# Designing a minibinder for a bacterial NFACT RNA binding domain

How can one small protein cover a nonpolar patch while satisfying the charged side chains and exposed backbone around it? Burying nonpolar surface is generally favorable, but a polar group that loses its water needs a new partner. That is the problem at this site on a bacterial NFACT RNA binding domain-containing protein.

The target sequence: MARRFVSPDGFTVLVGRSAADNDLLTLKLGEPRDAWLHVAAGSGSHVVVRNPEGLERLPRDTLRFAAALAVSYSKARRGGSVTVHVATCADVSKPRGLPPGKVQLRRFSSVQVSPSRED

The starting binder, a helical protein of 69 residues: FLDLAEIYARNGIEALREEVRENFRQIEAARRSGFFSDRSARRGKRQIRAILEEAGVPDPDALVAAVER

The predicted pose of the binder on its target:
Amino acid sequence: MARRFVSPDGFTVLVGRSAADNDLLTLKLGEPRDAWLHVAAGSGSHVVVRNPEGLERLPRDTLRFAAALAVSYSKARRGGSVTVHVATCADVSKPRGLPPGKVQLRRFSSVQVSPSRED
Amino acid sequence: FLDLAEIYARNGIEALREEVRENFRQIEAARRSGFFSDRSARRGKRQIRAILEEAGVPDPDALVAAVER
Repeated sequence: MARRFVSPDGFTVLVGRSAADNDLLTLKLGEPRDAWLHVAAGSGSHVVVRNPEGLERLPRDTLRFAAALAVSYSKARRGGSVTVHVATCADVSKPRGLPPGKVQLRRFSSVQVSPSRED
Repeated sequence: FLDLAEIYARNGIEALREEVRENFRQIEAARRSGFFSDRSARRGKRQIRAILEEAGVPDPDALVAAVER
């Protein structure tokens, strides 16, 4: 079952716990206008920001929080700056034959995130 | 999927506390990385506190203080 968080702007942010959970979250539970985020390289959780009002643009702090979560729940969190892809669920598809947790993006933008320090 | 209020209603205060703890942990991680300002981190914590109050959590301030330790 996906992890859930609340953004600074009150949006629900969901984070997959496994490859199968990522597929379910992204392909079945995500609505077309929900934002989708994932680290550009390497493995990590899929992050979905619920957008029930269908806003064309989510608030900056909400997207930045979701991007930080994508890094935090990824294998890339130990490196330096990490690139995170940002799309909508409408632009995510799973062609036949891709393994669990792997998807294809039609369109996306990118943000750079510094990883949090581990204590 | 259940929001924080539904978790409290269905699974009780301990389950809710664990969800709030992880939320706060991630807010702080984003702040420490420089990706969030102190103001943005405070806004995030206030959103959670407001949800606790609206859900009828006894003593939301005590719960917040406990998870921030």

All structures and binding effects here come from computation, so experiments might tell a different story. Every mutation is in the binder, and each design is compared with its parent, the best design so far. Mutations are carried forward only when a design becomes the new parent.

1. If Asn23 to Gln and Phe35 to Val were made, would you predict a stronger or weaker binder? Result: Much weaker, by prediction. In the parent, Asn23 hydrogen-bonds to the backbone of target Arg4 and Val6, while Phe35 rests against target Arg64, Ala67 and Val113. The variant cannot be placed reliably. Gln may overshoot the backbone and Val may underfill the surface, but their effects are not separated.

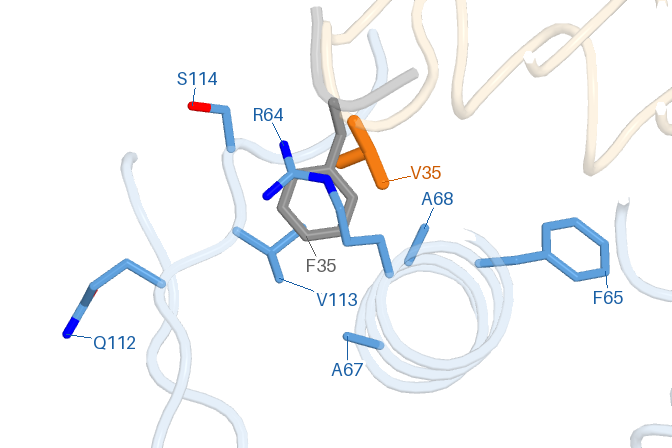
Phe35 to Val, overlaid on the parent's pose near target Arg64, Ala67 and Val113, with the old side chain gray, the new one orange and target residues blue. Each close-up shows one of several predicted models, with close polar atoms joined by dashes; the text goes by what most predictions agree on, which may be fewer bonds.

2. If I introduce Phe1 to Gln, Asn23 to Arg and Phe35 to Thr, does predicted binding go down? Result: Yes, it drops sharply. No dependable bound structure emerges. Two aromatic rings, including that of Phe1 against target Leu14, give way to polar groups, and a long cation replaces the compact Asn. Any of the three could be responsible.

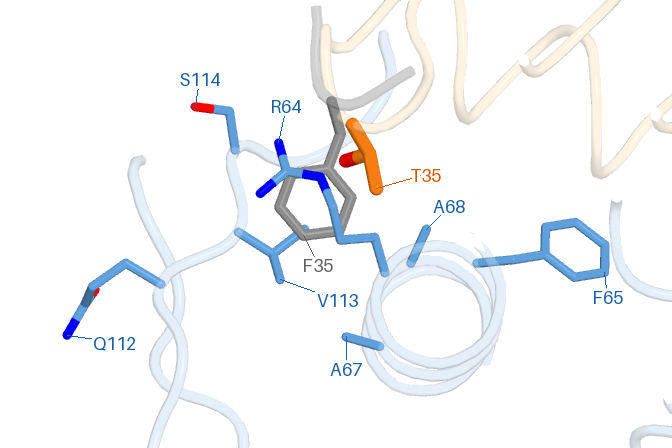
Phe35 to Thr, overlaid on the parent's pose near target Arg64, Ala67 and Val113.

3. Is the variant with Glu19 to Asn and Phe36 to Trp predicted to bind worse than the parent? Result: Yes, far worse. Glu19 only grazes target Arg4, whereas Phe36 sits among target Pro8, Asp61, Arg64 and Phe65. Crowding by the larger indole is a reasonable suspicion, though the variant's position is too uncertain to confirm it.

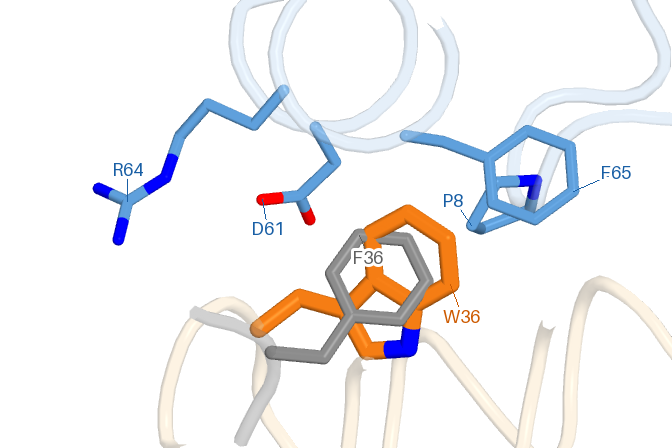
Phe36 to Trp, with target Pro8, Asp61, Arg64 and Phe65.

4. Do Gln26 to Phe and Phe35 to Leu impair predicted binding? Result: No, they improve it, and this design becomes the parent. Position 26, on the binder's second helix, gives up hydrogen bonds to target Ser72 and Tyr73, keeps touching Phe5, Phe65 and Leu69, and adds Ala68. That largely nonpolar patch plausibly prefers a hydrocarbon to an amide. In the binder's following loop, Leu35 meets target Ala68, Val113 and Pro115, so either mutation may contribute.

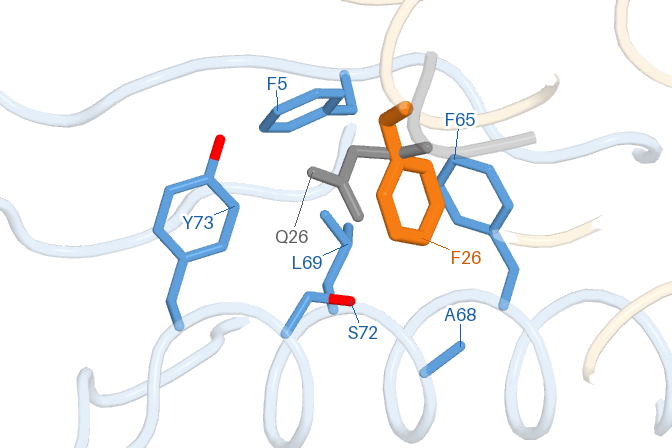
Gln26 to Phe, with target Phe5, Phe65, Ala68, Leu69, Ser72 and Tyr73.

5. Claim: the Phe26 to Tyr variant and the parent are predicted to bind about equally. True or false? Result: False; the variant is predicted to bind worse. Tyr keeps the nonpolar contacts and adds hydrogen bonds to the backbone of target Phe65 and Leu69. Those bonds may not repay the cost of stripping water from the hydroxyl.

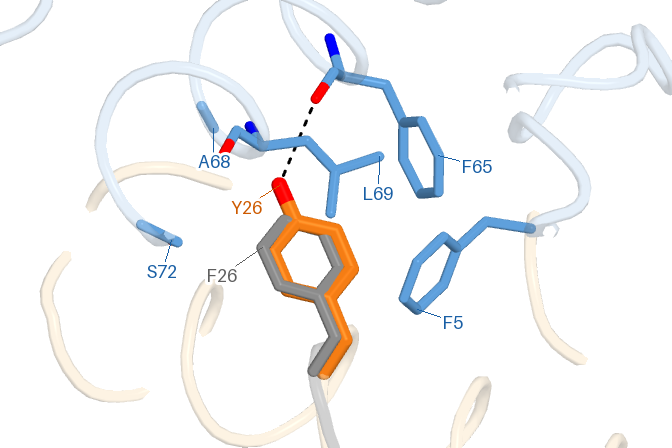
Phe26 to Tyr, with target Phe5, Phe65, Ala68 and Leu69.

6. If Phe26 to Ile, Ser37 to Arg and Gln47 to Arg were made, would you expect a stronger or weaker binder? Result: Stronger in the model, and all three pass into the new parent. Ile26 covers the same four nonpolar target residues as Phe. Arg47, on the binder's third helix, adds contact with target Asp9 and a hydrogen bond to the Pro8 backbone, while binder Arg37 finds no lasting partner. Individual contributions cannot be assigned here.

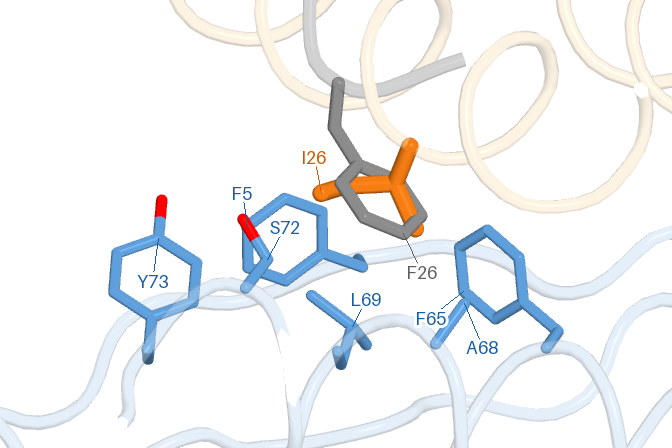
Phe26 to Ile, with target Phe5, Phe65, Ala68 and Leu69.

7. So if I introduce Arg47 to Gln, does predicted binding go down? Result: Yes, steeply. Without Arg47 lying along target Pro8, Asp9 and Gly10, the model finds no convincing complex. Its reach and positive charge probably suit this acidic loop. Earlier parents do dock with Gln47, so the penalty seems to depend on the surrounding sequence.

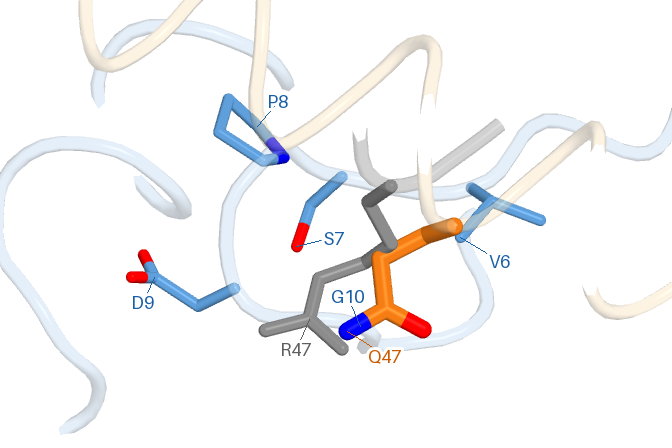
Arg47 to Gln, with target Pro8, Asp9 and Gly10.

8. Is the Ala30 to Glu variant expected to bind worse than the parent? Result: Yes, much worse in the prediction. Ala30, on the second helix, just brushes target Ala68, and the variant has no trustworthy placement. A light contact need not mean spare room: Glu may force bulk and charge against a nonpolar surface.

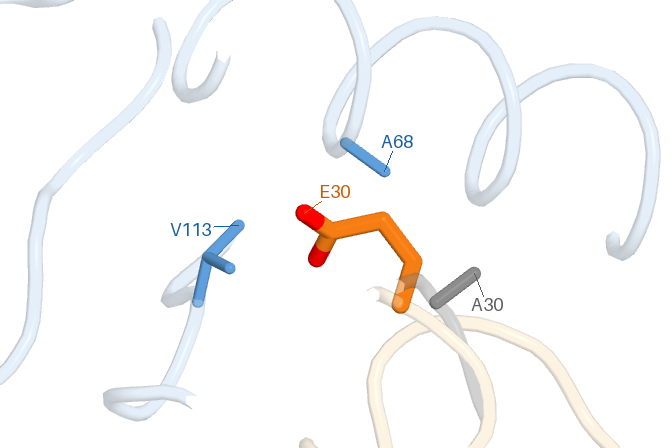
Ala30 to Glu, overlaid on the parent's pose near target Ala68 and Val113.

9. Does Ile26 to Glu impair modelled binding? Result: Yes, it does. Glu still touches target Phe5, Phe65 and Leu69 but loses Ala68. Nearby, binder Glu22 and Arg25 lose their hydrogen bonds to target Tyr73 and Ser72, respectively. A carboxylate is probably costly to bury in this patch.

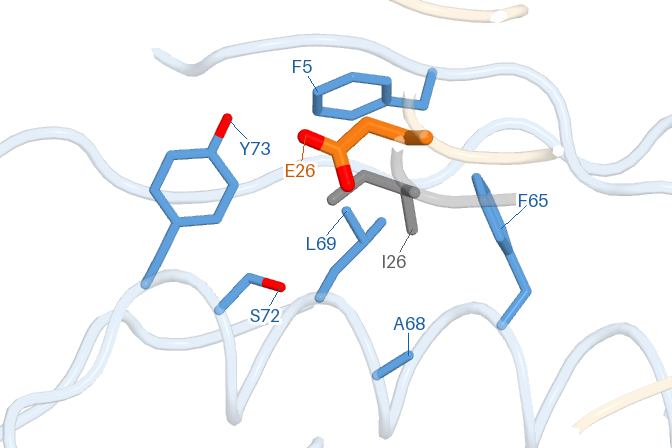
Ile26 to Glu, with target Phe5, Phe65, Ala68, Leu69, Ser72 and Tyr73.

10. Claim: with Ile26 to Asp and Arg32 to Lys, predicted binding stays about the same. True or false? Result: False; it is far worse. No bound arrangement is well supported. Asp brings Glu's charge to the nonpolar patch on a shorter side chain. Lys stays positive but may alter the salt bridge from binder Arg32 to target Glu118, so Asp cannot take sole blame.

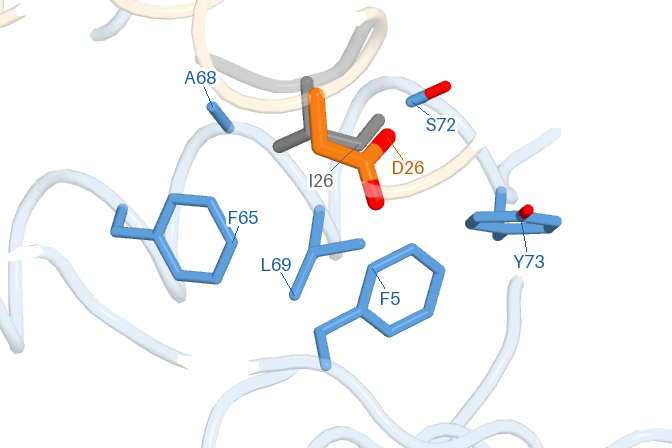
Ile26 to Asp, overlaid on the parent's pose near target Phe5, Phe65 and Leu69.

11. If Arg43 to Lys were made, would you predict a stronger or weaker binder? Result: Neither; predicted binding is comparable, and the parent keeps Arg43. From the third helix, either side chain touches target Pro8 and forms salt bridges with Asp9 and Asp61. Positive charge appears to matter more here than the group carrying it.

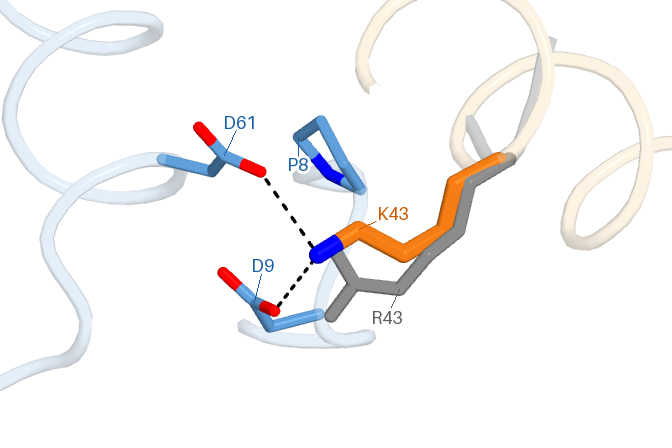
Arg43 to Lys, with target Pro8, Asp9 and Asp61.

12. If I introduce Leu35 to Met, does computed binding go down? Result: Yes, by a wide margin. Both residues hydrogen-bond through their backbone to target Arg64 and lie against Arg64 and Val113, but Met loses target Ala68. Branched Leu may fit better than flexible Met, although one lost contact hardly explains so large a drop.

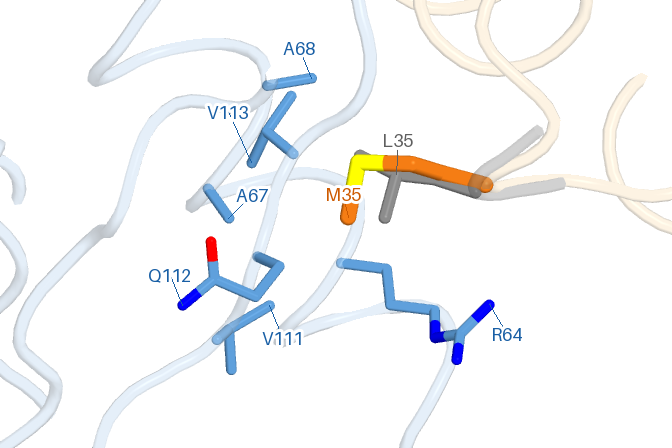
Leu35 to Met, with target Arg64, Ala68 and Val113.

13. Is the variant with Asn23 to Arg, Arg43 to Ile and Glu54 to Ala predicted to bind worse than the parent? Result: Yes, far worse. Its location on the target is unresolved. Ile cannot make the salt bridges to target Asp9 and Asp61, and Arg23 may be too long to bond to the target's Val6 backbone. Binder Glu54 has no persistent target contact, making it the least likely cause.

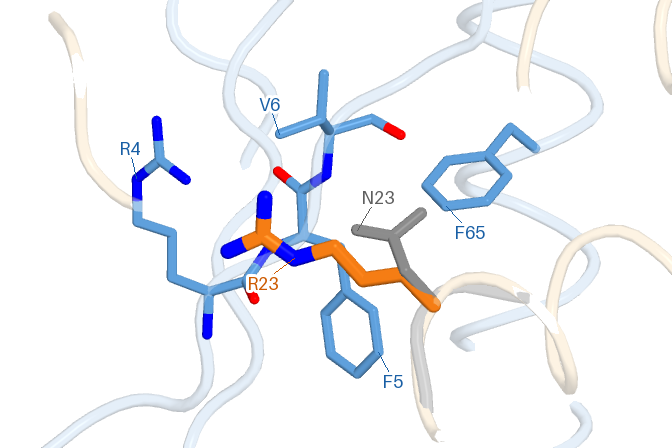
Asn23 to Arg, overlaid on the parent's pose near target Arg4, Phe5 and Val6.

14. Do Phe1 to Tyr and Arg47 to Tyr impair predicted binding? Result: Yes, severely. At the binder's N-terminus, Phe1 touches target Met1, Ala2, Leu14 and Leu29, of which Tyr1 retains only Leu14. Tyr47 still lies along the target loop but lacks both the charge and the hydrogen bond to Pro8. Losses at either position could matter.

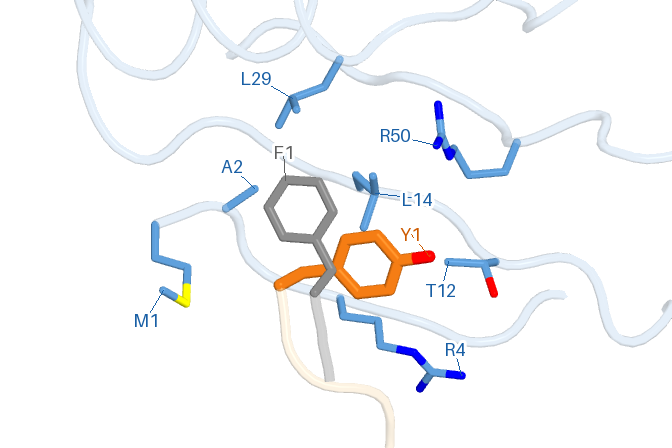
Phe1 to Tyr, with target Met1, Ala2, Leu14 and Leu29.

15. Claim: the Glu19 to Tyr variant and the parent are expected to bind about equally. True or false? Result: False; predicted binding is worse. Either residue only skims target Arg4, and binder Phe1 loses contact with target Ala2. Removing a negative charge near that arginine may cost some attraction, but the contacts give no clear explanation.

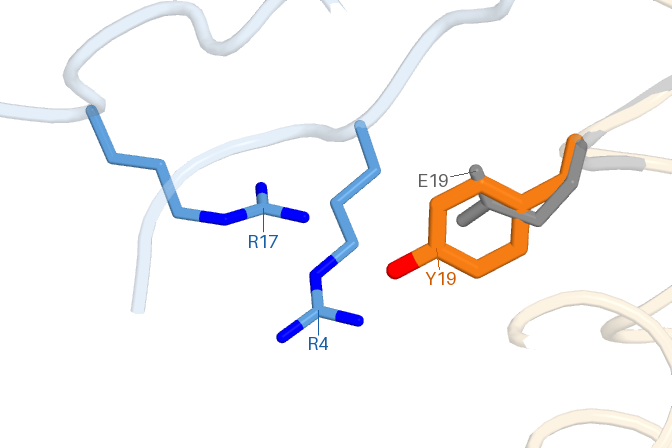
Glu19 to Tyr, with target Arg4 and Arg17.

16. If Arg37 to Ser were made, would you expect a stronger or weaker binder? Result: Stronger by prediction, so this becomes the parent. Neither residue at this loop position holds a steady contact with the target, leaving the gain unexplained. The reversal suggests that design 6 owes its improvement to its other mutations.

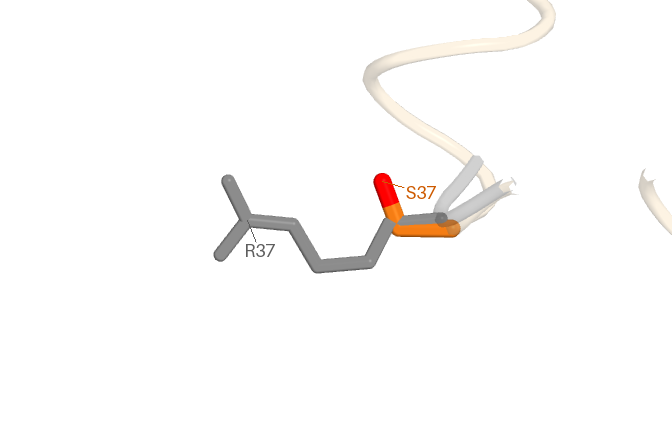
Arg37 to Ser, with no target residue close enough to draw.

17. If I introduce Leu2 to Tyr and Ile27 to Val, does predicted binding go down? Result: Yes, it drops greatly. Tyr2 makes fuller contact with target Arg4 and Val27 still meets target Phe65, but binder Ile26 loses target Ala68. The second helix may sit differently, though these modest changes neither explain the size of the loss nor single out a mutation.

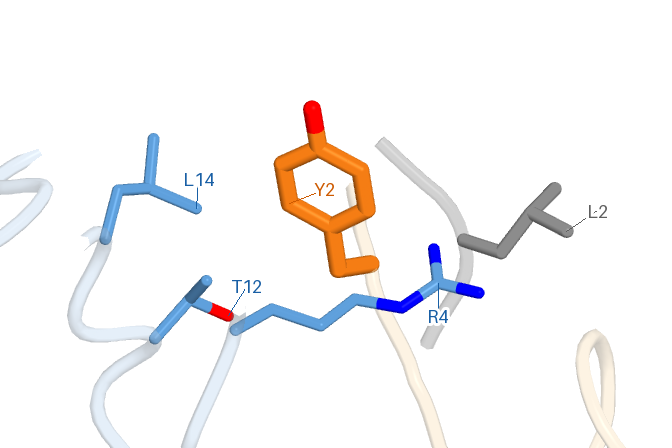
Leu2 to Tyr, with the parent overlaid on the variant's pose near target Arg4, Thr12 and Leu14.

The best overall is design 16, which is predicted to bind far better than the start. It differs from the start by Gln26 to Ile, Phe35 to Leu and Gln47 to Arg.

Its sequence: FLDLAEIYARNGIEALREEVRENFRIIEAARRSGLFSDRSARRGKRRIRAILEEAGVPDPDALVAAVER

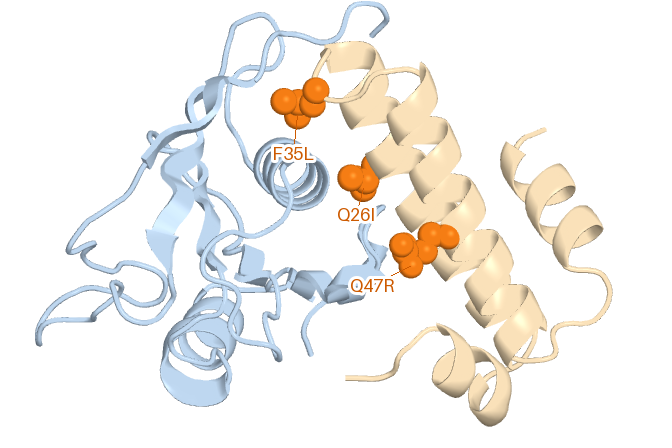
The whole final complex, with the target pale blue, the binder pale orange and the side chains that differ from the start as orange spheres.

What does this target want from a binder? The predictions favor a nonpolar center, with Ile or Phe at binder position 26 against target Phe5, Phe65, Ala68 and Leu69, and Leu at 35 against target Arg64, Ala68 and Val113. Beside it they favor positive charge: Arg or Lys at 43 for target Asp9 and Asp61, and Arg at 47 for the target loop around Pro8. They also support keeping binder Phe1, Ile27 and Phe36 for packing and Asn23 for its bond to the target backbone, although these are changed only in combination with other mutations.

The predictions disfavor an acid or Tyr at binder position 26, Glu in place of the small Ala30, Met at 35, Tyr at 19 and Arg at 37. Overall, they favor matching each side chain's shape and polarity to the surface it faces over simply adding hydrogen bonds or bulk.